# Fitting a minibinder to the helical face of a TusA family sulfurtransferase

The site on this target, a sulfurtransferase TusA family protein from Acetobacteraceae, posed a problem of mixed chemistry. Proline, methionine, phenylalanine, valine and leucine shared a helix with arginines and an aspartate, and a more polar helix lay alongside. A binder had to cover the nonpolar surface without cutting the neighbouring charges off from water or polar partners.

Target sequence: MQRINIAEMPPHDRAIDITGETCPMTFVRTRLALDSLPEGAILLVRLTGTDPRANVPRAAADQGHDLLDMFDLDDGSAVLVIRKGTA

Starting minibinder, 77 residues: SPRAIVAAYKNDPKKLIKAFGKEIERVAKKKGKPHLVAMGKRYLKKNAKFFTDIAEKGEDQKLVKAMEALIPAVMLQ

Predicted complex (target, then binder):
């Protein structure tokens, strides 16, 4: 279970926490999670650091997924909300 | 290809990683980015356990997908 309070999160089908990862594993872990989901499903990705905050959303959008939201948490991490596209 | 590499070497972790490194090299050279070969192999070695753990669990399709995810991530660096 991620360290975020699930009751305060938007509706989702899966959540992963990549705050302990560095490039390139941030991309690999996010891609694997999206590949496990059906089209239209919602993935939450908890991430931190300047590079993942910029690069993970860009990579997901480049792969044809929808970026629905990204919001900050108190500890300096963020949650990225992705809807699985046709991929 | 990742699929061929997994089929051939899923039960031999050292050969699996070696073959994956050669695949990274092949793709980097094909895309005109030979300067990324050393970096790509370094990323693979640093994270080899992630891939070999998937292979040990017998999750062949997940292993193929993980290899297919790493290669373009390296090429974007």
């Amino acid at each position: 279970m991620q360290r975020i309070n699930i009751a305060e999160m938007p509706p989702h089908d899966r959540a992963i926490d990549i705050t302990g990862e560095t490039c390139p594993m941030t991309f690999v872990r996010t891609r694997l999670a999206l590949d496990s989901l059906p089209e239209g499903a919602i993935l939450l990705v908890r991430l931190t650091g300047t590079d993942p905050r910029a690069n993970v959303p860009r990579a997901a959008a480049d792969q044809g997924h929808d970026l629905l939201d990204m919001f900050d948490l108190d500890d300096g991490s963020a949650v990225l909300v992705i809807r699985k596209g046709t991929a | 290809s990742p699929r061929a590499i997994v089929a051939a070497y899923k039960n031999d972790p050292k050969k699996l990683i070696k073959a994956f490194g050669k695949e990274i090299e092949r793709v980097a050279k094909k895309k005109g980015k030979p300067h990324l070969v050393a970096m790509g192999k370094r990323y693979l070695k640093k994270n080899a356990k992630f891939f070999t753990d998937i292979a040990e669990k017998g999750e062949d399709q997940k292993l193929v997908k993980a290899m297919e995810a790493l290669i373009p991530a390296v090429m974007l660096q």

All structures and outcomes here were computed rather than measured, with each sequence change judged from its predicted interface. Every step mutated the incumbent, meaning the best design up to that point, and was compared with it. Mutations are always in the binder, and target residues are marked as such.

## Helices 3 and 4 along the target's nonpolar ridge

Step 1 was Lys46Glu + Lys65Asn + Leu76Met. Lys46 had grazed target Thr22, Lys65 had brushed target Leu32 and Asp35, and Leu76 had made no lasting contact. Predicted binding improved, and all three mutations were carried forward. Glu46 had no steady partner, Asn65 kept the same light contacts, and Met76 just reached target Phe27. These small shifts did not clearly explain the gain or single out one mutation.

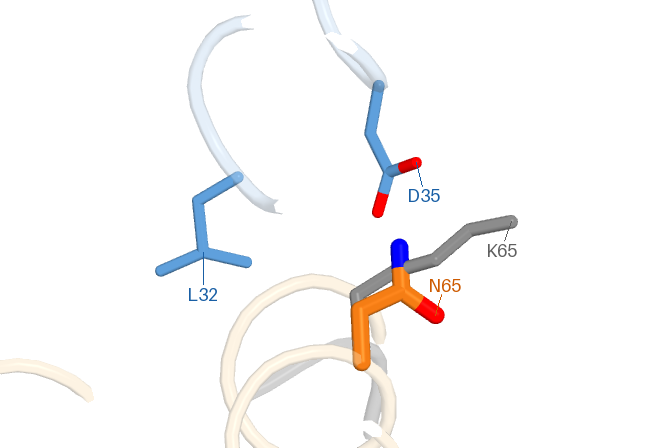
Lys65Asn beside target Leu32 and Asp35, with the old side chain gray, the new one orange and target residues blue. Throughout, dashed lines are the polar contacts of just the one model drawn; the text counts only contacts that most of the models share.

Step 2, Phe50Trp + Met76Phe, enlarged two side chains. Phe50, on helix 3, had rested against target Met25, Val28, Arg29 and Leu32, while Met76, on helix 4, had skimmed target Phe27. The pair reduced predicted binding, and the binder could not be placed reliably. The indole may have been too large for the space the phenyl ring filled, though Phe76 could have contributed.

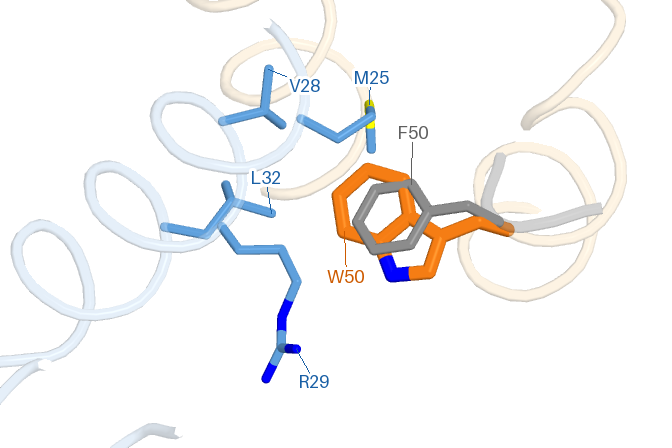
Phe50Trp among target Met25, Val28, Arg29 and Leu32.

In step 3, Phe50Lys + Gln77Asp put charges in place of that ring and of the terminal glutamine, which had lightly touched target Cys23. Predicted binding was greatly reduced, with no dependable model of the complex. A lysine over this mostly nonpolar patch would probably pay heavily for shedding its water.

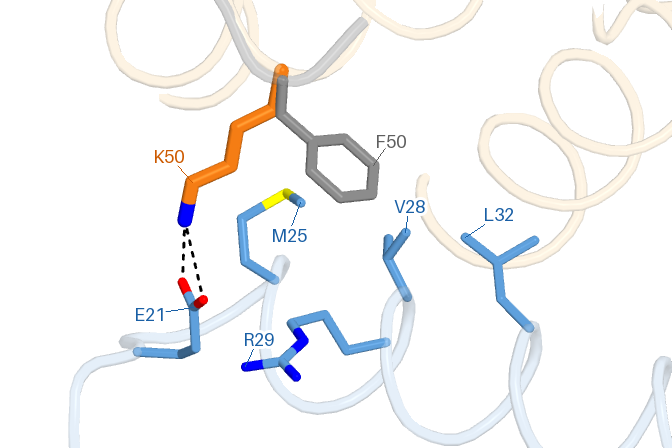
Phe50Lys with target Glu21, Met25, Val28, Arg29 and Leu32.

Step 4 combined Phe50Tyr + Phe51Leu + Ala66Leu. Unlike its neighbour Phe50, Phe51 had no regular target contact, while Ala66 had sat against target Leu32. The result was a large reduction in predicted binding and an uncertain binding mode. A buried hydroxyl, altered packing within the binder and crowding at position 66 were all plausible causes.

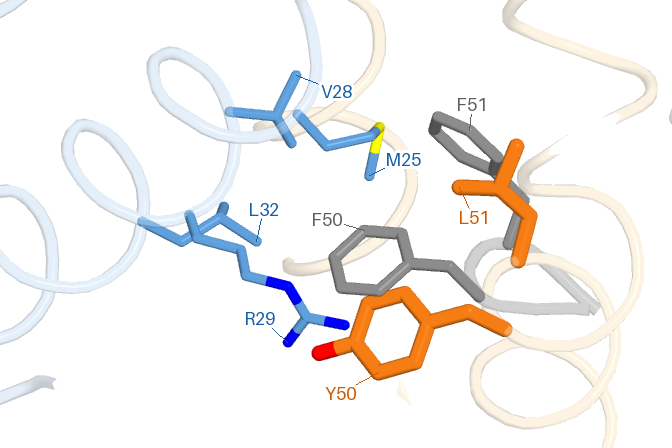
Phe50Tyr + Phe51Leu laid onto the incumbent's pose, near target Met25, Val28, Arg29 and Leu32.

Step 5, Ala69Met + Ala73Leu, lengthened two residues a turn apart on helix 4. Ala69 had contacted target Val28 and Arg31, and Ala73 had met target Phe27. Predicted binding was sharply reduced, and no trustworthy arrangement emerged. Alanines let helices approach closely, so either replacement might have held the surfaces apart.

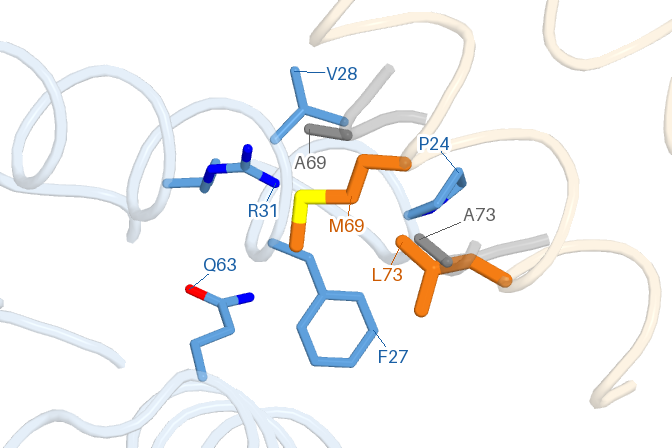
Ala69Met + Ala73Leu facing target Pro24, Phe27, Val28, Arg31 and Gln63.

On helix 3, step 6 made Tyr43Ile + Asn47Met, where Tyr43 had leaned on target Pro24 and Asn47 on target Met25. This reduced predicted binding. Ile43 still met target Pro24, and Met47 reached both that proline and target Met25, so the contacts offered no obvious reason for the loss.

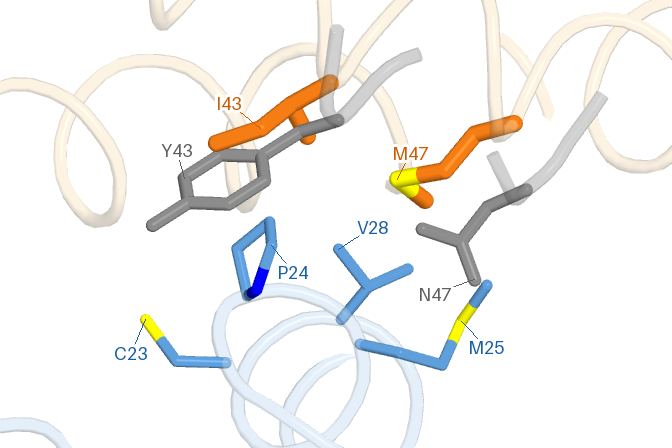
Tyr43Ile + Asn47Met beside target Cys23, Pro24, Met25 and Val28.

Step 7 was Phe50Gln + Met76Leu, replacing the ring between target Met25 and Leu32 and the methionine at the edge of target Phe27. Predicted binding was much reduced, leaving the binder's placement unresolved. Leucine had occupied position 76 in the starting design, which made the polar glutamine the likelier cause.

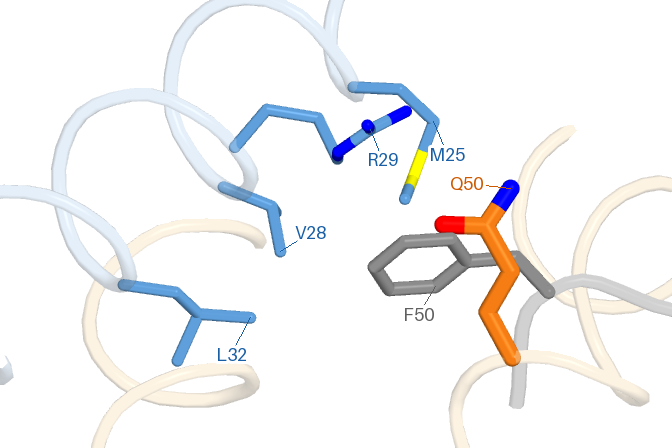
Phe50Gln against target Met25, Val28, Arg29 and Leu32.

## Helix 4 and the rim of the site

Step 8, Glu68Asp, shortened an acidic side chain that had made glancing contact with target Arg31. Predicted binding was essentially unchanged, and the incumbent kept Glu68. Asp68 brushed the same arginine, suggesting that the exact reach of the carboxylate mattered little in this design.

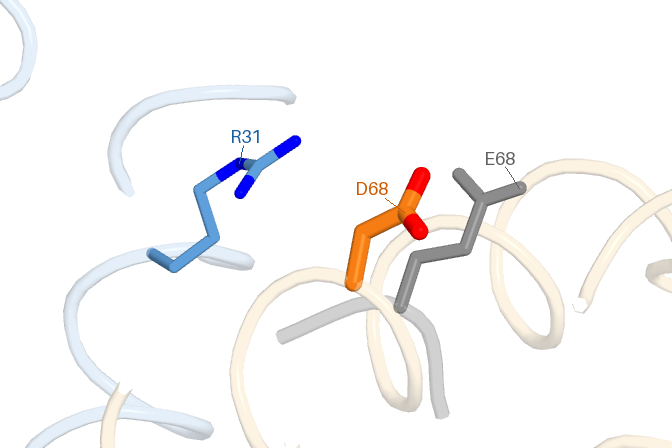
Glu68Asp next to target Arg31.

Step 9 introduced aromatics through Lys62Trp + Ala69Tyr + Gln77Tyr. Lys62 had lain on target Leu32, Ala69 on target Val28 and Arg31, and Gln77 had just reached target Cys23. Together they reduced predicted binding. Trp62 spread over target Leu32, Asp35 and Ser36, and Tyr77 grazed target Cys23 and Pro24. Tyr69 met target Arg31 and Leu32 and hydrogen-bonded to target Asp35, but no longer touched target Val28. Extra contact at the polar rim may have been a poor trade for a close fit at the nonpolar centre.

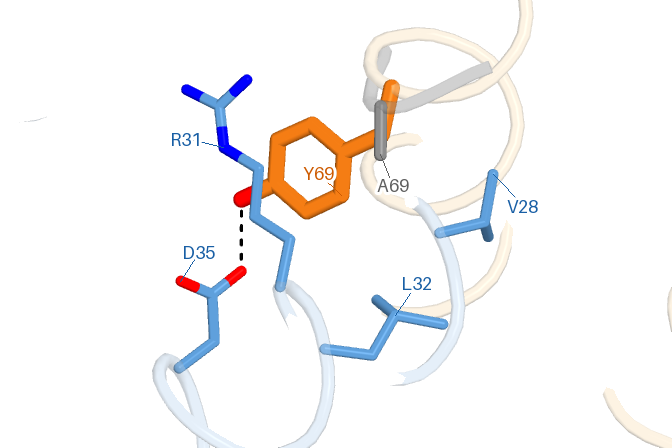
Ala69Tyr with target Val28, Arg31, Leu32 and Asp35.

Met76His, in step 10, replaced the methionine that skimmed target Phe27. It left predicted binding about the same, so Met76 stayed. The histidine found no steady partner, implying that the light contact had been worth little.

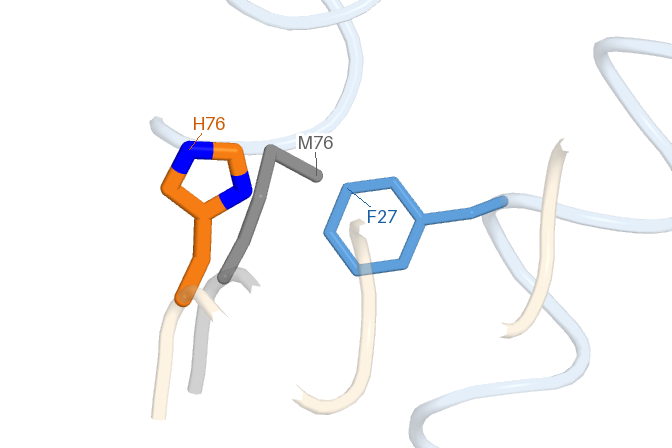
Met76His near target Phe27.

## The positions around target Val28

Step 11 tested Phe50Gln alone, removing the ring from target Met25, Val28, Arg29 and Leu32. Predicted binding was greatly reduced, and the complex could not be modelled with confidence. This mutation was therefore enough to produce a loss like that of step 7. A flexible amide presumably could not replace a broad nonpolar face.

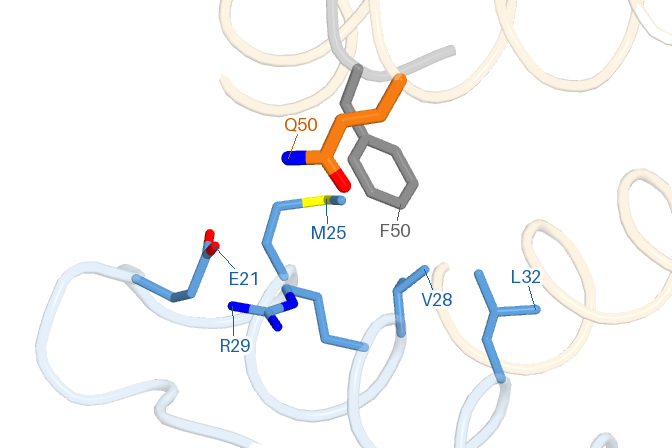
Phe50Gln among target Glu21, Met25, Val28, Arg29 and Leu32.

Step 12, Phe50Ser, put a much smaller residue over the same patch. A large reduction in predicted binding followed, again without a reliable pose. Serine probably left the patch uncovered. Since variants carrying larger aromatics, a charge or an amide had also lost ground, the position seemed to need both the size and the nonpolar character of phenylalanine.

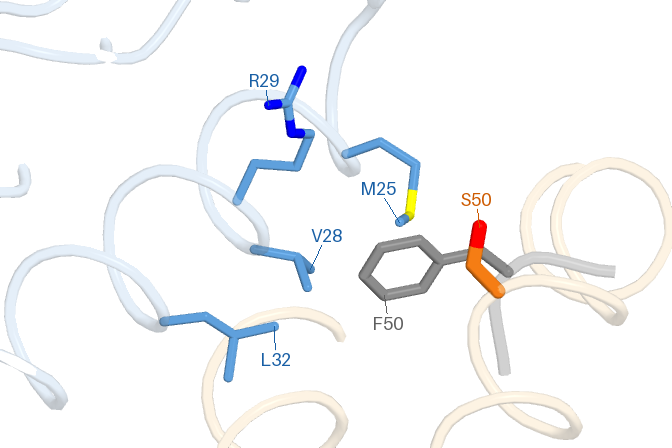
Phe50Ser facing target Met25, Val28, Arg29 and Leu32.

Step 13 was Phe51Glu + Leu70Val + Gln77Ala. Leu70 had pressed against target Pro24 and Val28, Gln77 had brushed target Cys23, and Phe51 had lacked a steady target partner. Predicted binding was strongly reduced, and the new contacts could not be assigned. Valine may have been too short, or a charge at position 51 may have disturbed the binder's own packing.

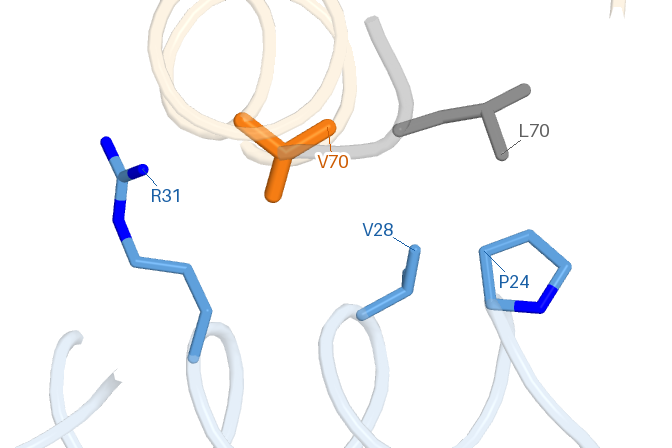
Leu70Val laid onto the incumbent's pose, with target Pro24, Val28 and Arg31.

Step 14, Phe51Tyr + Leu70Ile, added a hydroxyl to the noncontacting ring and moved the branch point of the residue on target Pro24 and Val28. Predicted binding was reduced, with no well-defined docking. Isoleucine, like valine, branches next to the backbone and may have fitted this helical position poorly, but both were tested only alongside a mutation of Phe51.

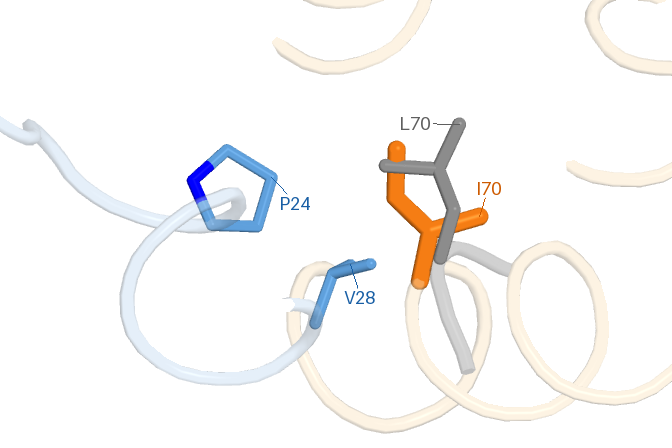
Leu70Ile beside target Pro24 and Val28.

In step 15, Lys62Met + Ala69Val altered the lysine on target Leu32 and the alanine on target Val28 and Arg31. The combination reduced predicted binding. Met62 and Val69 kept those partners, and Val69 added target Phe27, so lost contacts were not the explanation. Every variant that enlarged Ala69 had done worse, consistent with limited room there, although none changed it alone.

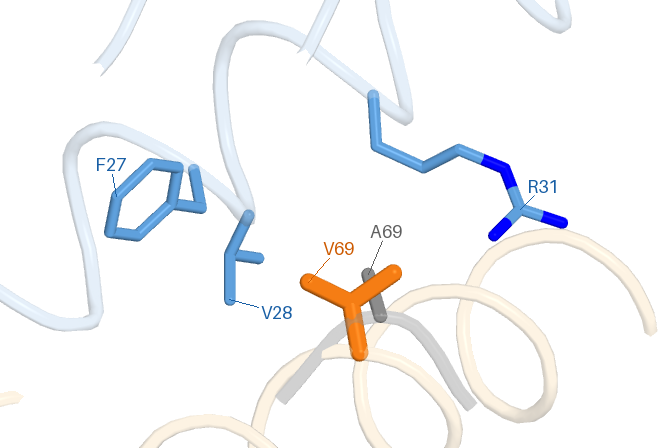
Ala69Val against target Phe27, Val28 and Arg31.

## The corner at target Cys23, Pro24 and Phe27

Step 16 was Ala73Met, at a helix 4 position that had touched only target Phe27. Predicted binding improved greatly, and the variant became the incumbent. Met73 stretched across target Cys23, Pro24 and Phe27 and reached target Asn55 on the neighbouring helix. Elsewhere, Tyr43 gained contact with target Cys23, Asn65 settled against target Arg31 with a hydrogen bond, and Leu70 lost target Val28.

The flexible, unbranched methionine probably filled space that alanine had left empty. Leucine at this position in step 5 may have had an unsuitable shape, or its effect may have been masked by Ala69Met.

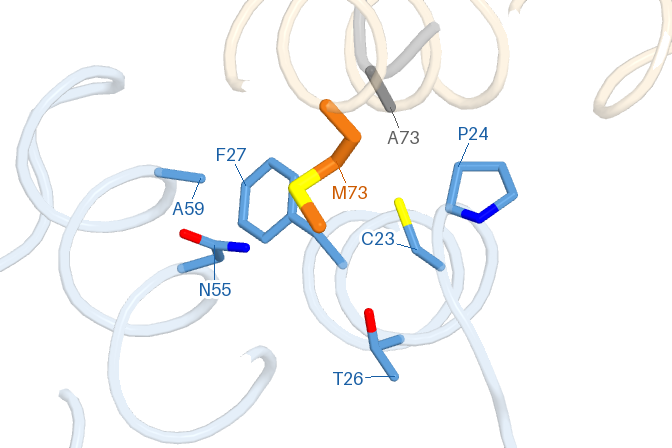
Ala73Met among target Cys23, Pro24, Thr26, Phe27, Asn55 and Ala59.

Step 17, Met73Gly, removed the side chain spanning that corner. Predicted binding was heavily reduced. Gly73 only grazed target Cys23, Pro24 and Phe27. Contacts from Tyr43 to target Cys23 and from Asn65 to target Asp35 disappeared, as did a backbone hydrogen bond between Glu68 and target Gln63. Phe51, Leu70 and Met76 picked up target Met25, Val28 and Phe27 respectively, without making up the loss. Glycine likely reopened the gap and may also have loosened the helix.

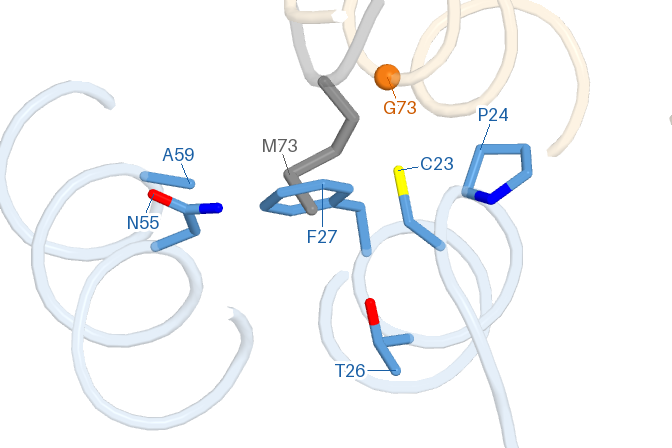
Met73Gly with target Cys23, Pro24, Thr26, Phe27, Asn55 and Ala59.

Step 18, Ala28Leu + Met73Gly, paired the same truncation with a mutation on binder helix 2, where Ala28 had no regular contact with the target. Here too predicted binding was greatly reduced. Leu28 stayed off the interface, and Gly73 only skimmed the corner. Tyr43 lost target Cys23 and Asn65 lost target Arg31, while Leu70, Met76 and Gln77 gained packing against target Val28, Phe27 and Cys23 respectively. The missing methionine was the simplest explanation.

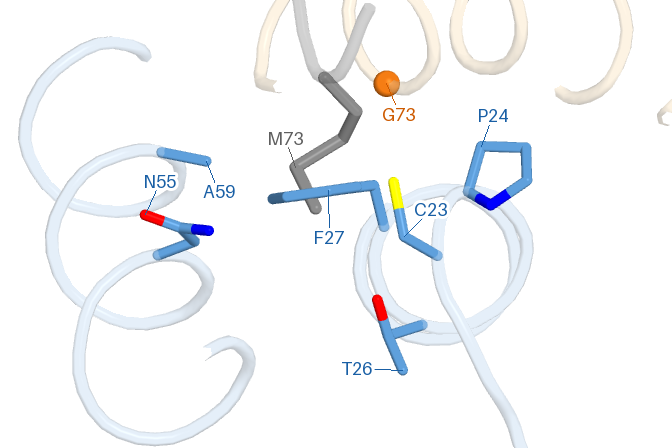
Met73Gly in the double mutant, near target Cys23, Pro24, Phe27 and Asn55.

Step 19 was Tyr43Lys + Leu70Phe. In the incumbent, Tyr43 had rested on target Cys23 and Pro24, and Leu70 on that proline alone. Predicted binding improved, and both mutations were kept. Lys43 stayed against target Pro24 and hydrogen-bonded to the backbone of target Cys23. Phe70 covered target Pro24, Met25 and Val28, while Phe51 gained target Met25 and Val74 gained target Pro24. The ring plausibly covered the ridge more fully, and lysine offered both a nonpolar stem and a donor for a backbone carbonyl. Their separate contributions remained unknown.

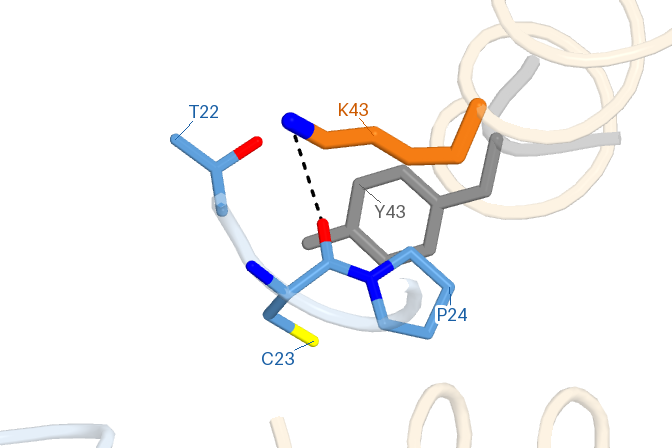
Tyr43Lys beside target Thr22, Cys23 and Pro24.

## The whole interface

The best design was the one from step 19, carrying Tyr43Lys + Lys46Glu + Lys65Asn + Leu70Phe + Ala73Met + Leu76Met. Its predicted binding was greatly improved over the start, and its interface was modelled with confidence.

Final sequence: SPRAIVAAYKNDPKKLIKAFGKEIERVAKKKGKPHLVAMGKRKLKENAKFFTDIAEKGEDQKLVNAMEAFIPMVMMQ

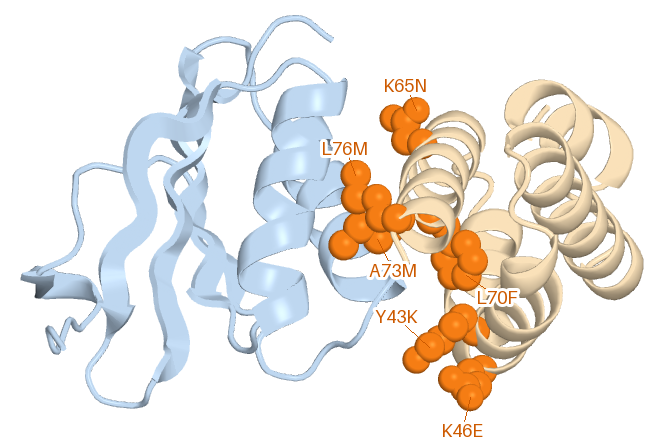
The final complex, with the target pale blue, the binder pale orange and side chains that differ from the start as orange spheres.

The predictions favored a closely fitted nonpolar centre built from binder helices 3 and 4. The clearest evidence was for a phenyl ring at position 50, over target Met25, Val28, Arg29 and Leu32, and a long, flexible methionine at 73, which ended up against target Pro24, Phe27 and Asn55. Combined mutations gave weaker support for phenylalanine at 51 and 70 and for keeping alanine at 66 and 69.

Around that centre, the favored design matched polar groups with polar partners. Lys43 bonded to the backbone of target Cys23, Asn65 hydrogen-bonded to target Arg31 and Asp35, and Glu68 formed a salt bridge with that arginine. Met76 lay along target Asn55, Arg58 and Ala59. Positions 68 and 76 had each tolerated a substitution, though only while their contacts were light.

The predictions disfavored polar or charged residues at 50, glycine at 73, and combinations that put larger rings at 50, bulk at 66 or 69, or beta-branched residues at 70. Added contacts alone did not ensure improvement: larger side chains were favored where they appeared to fill open space around target Pro24 and Phe27.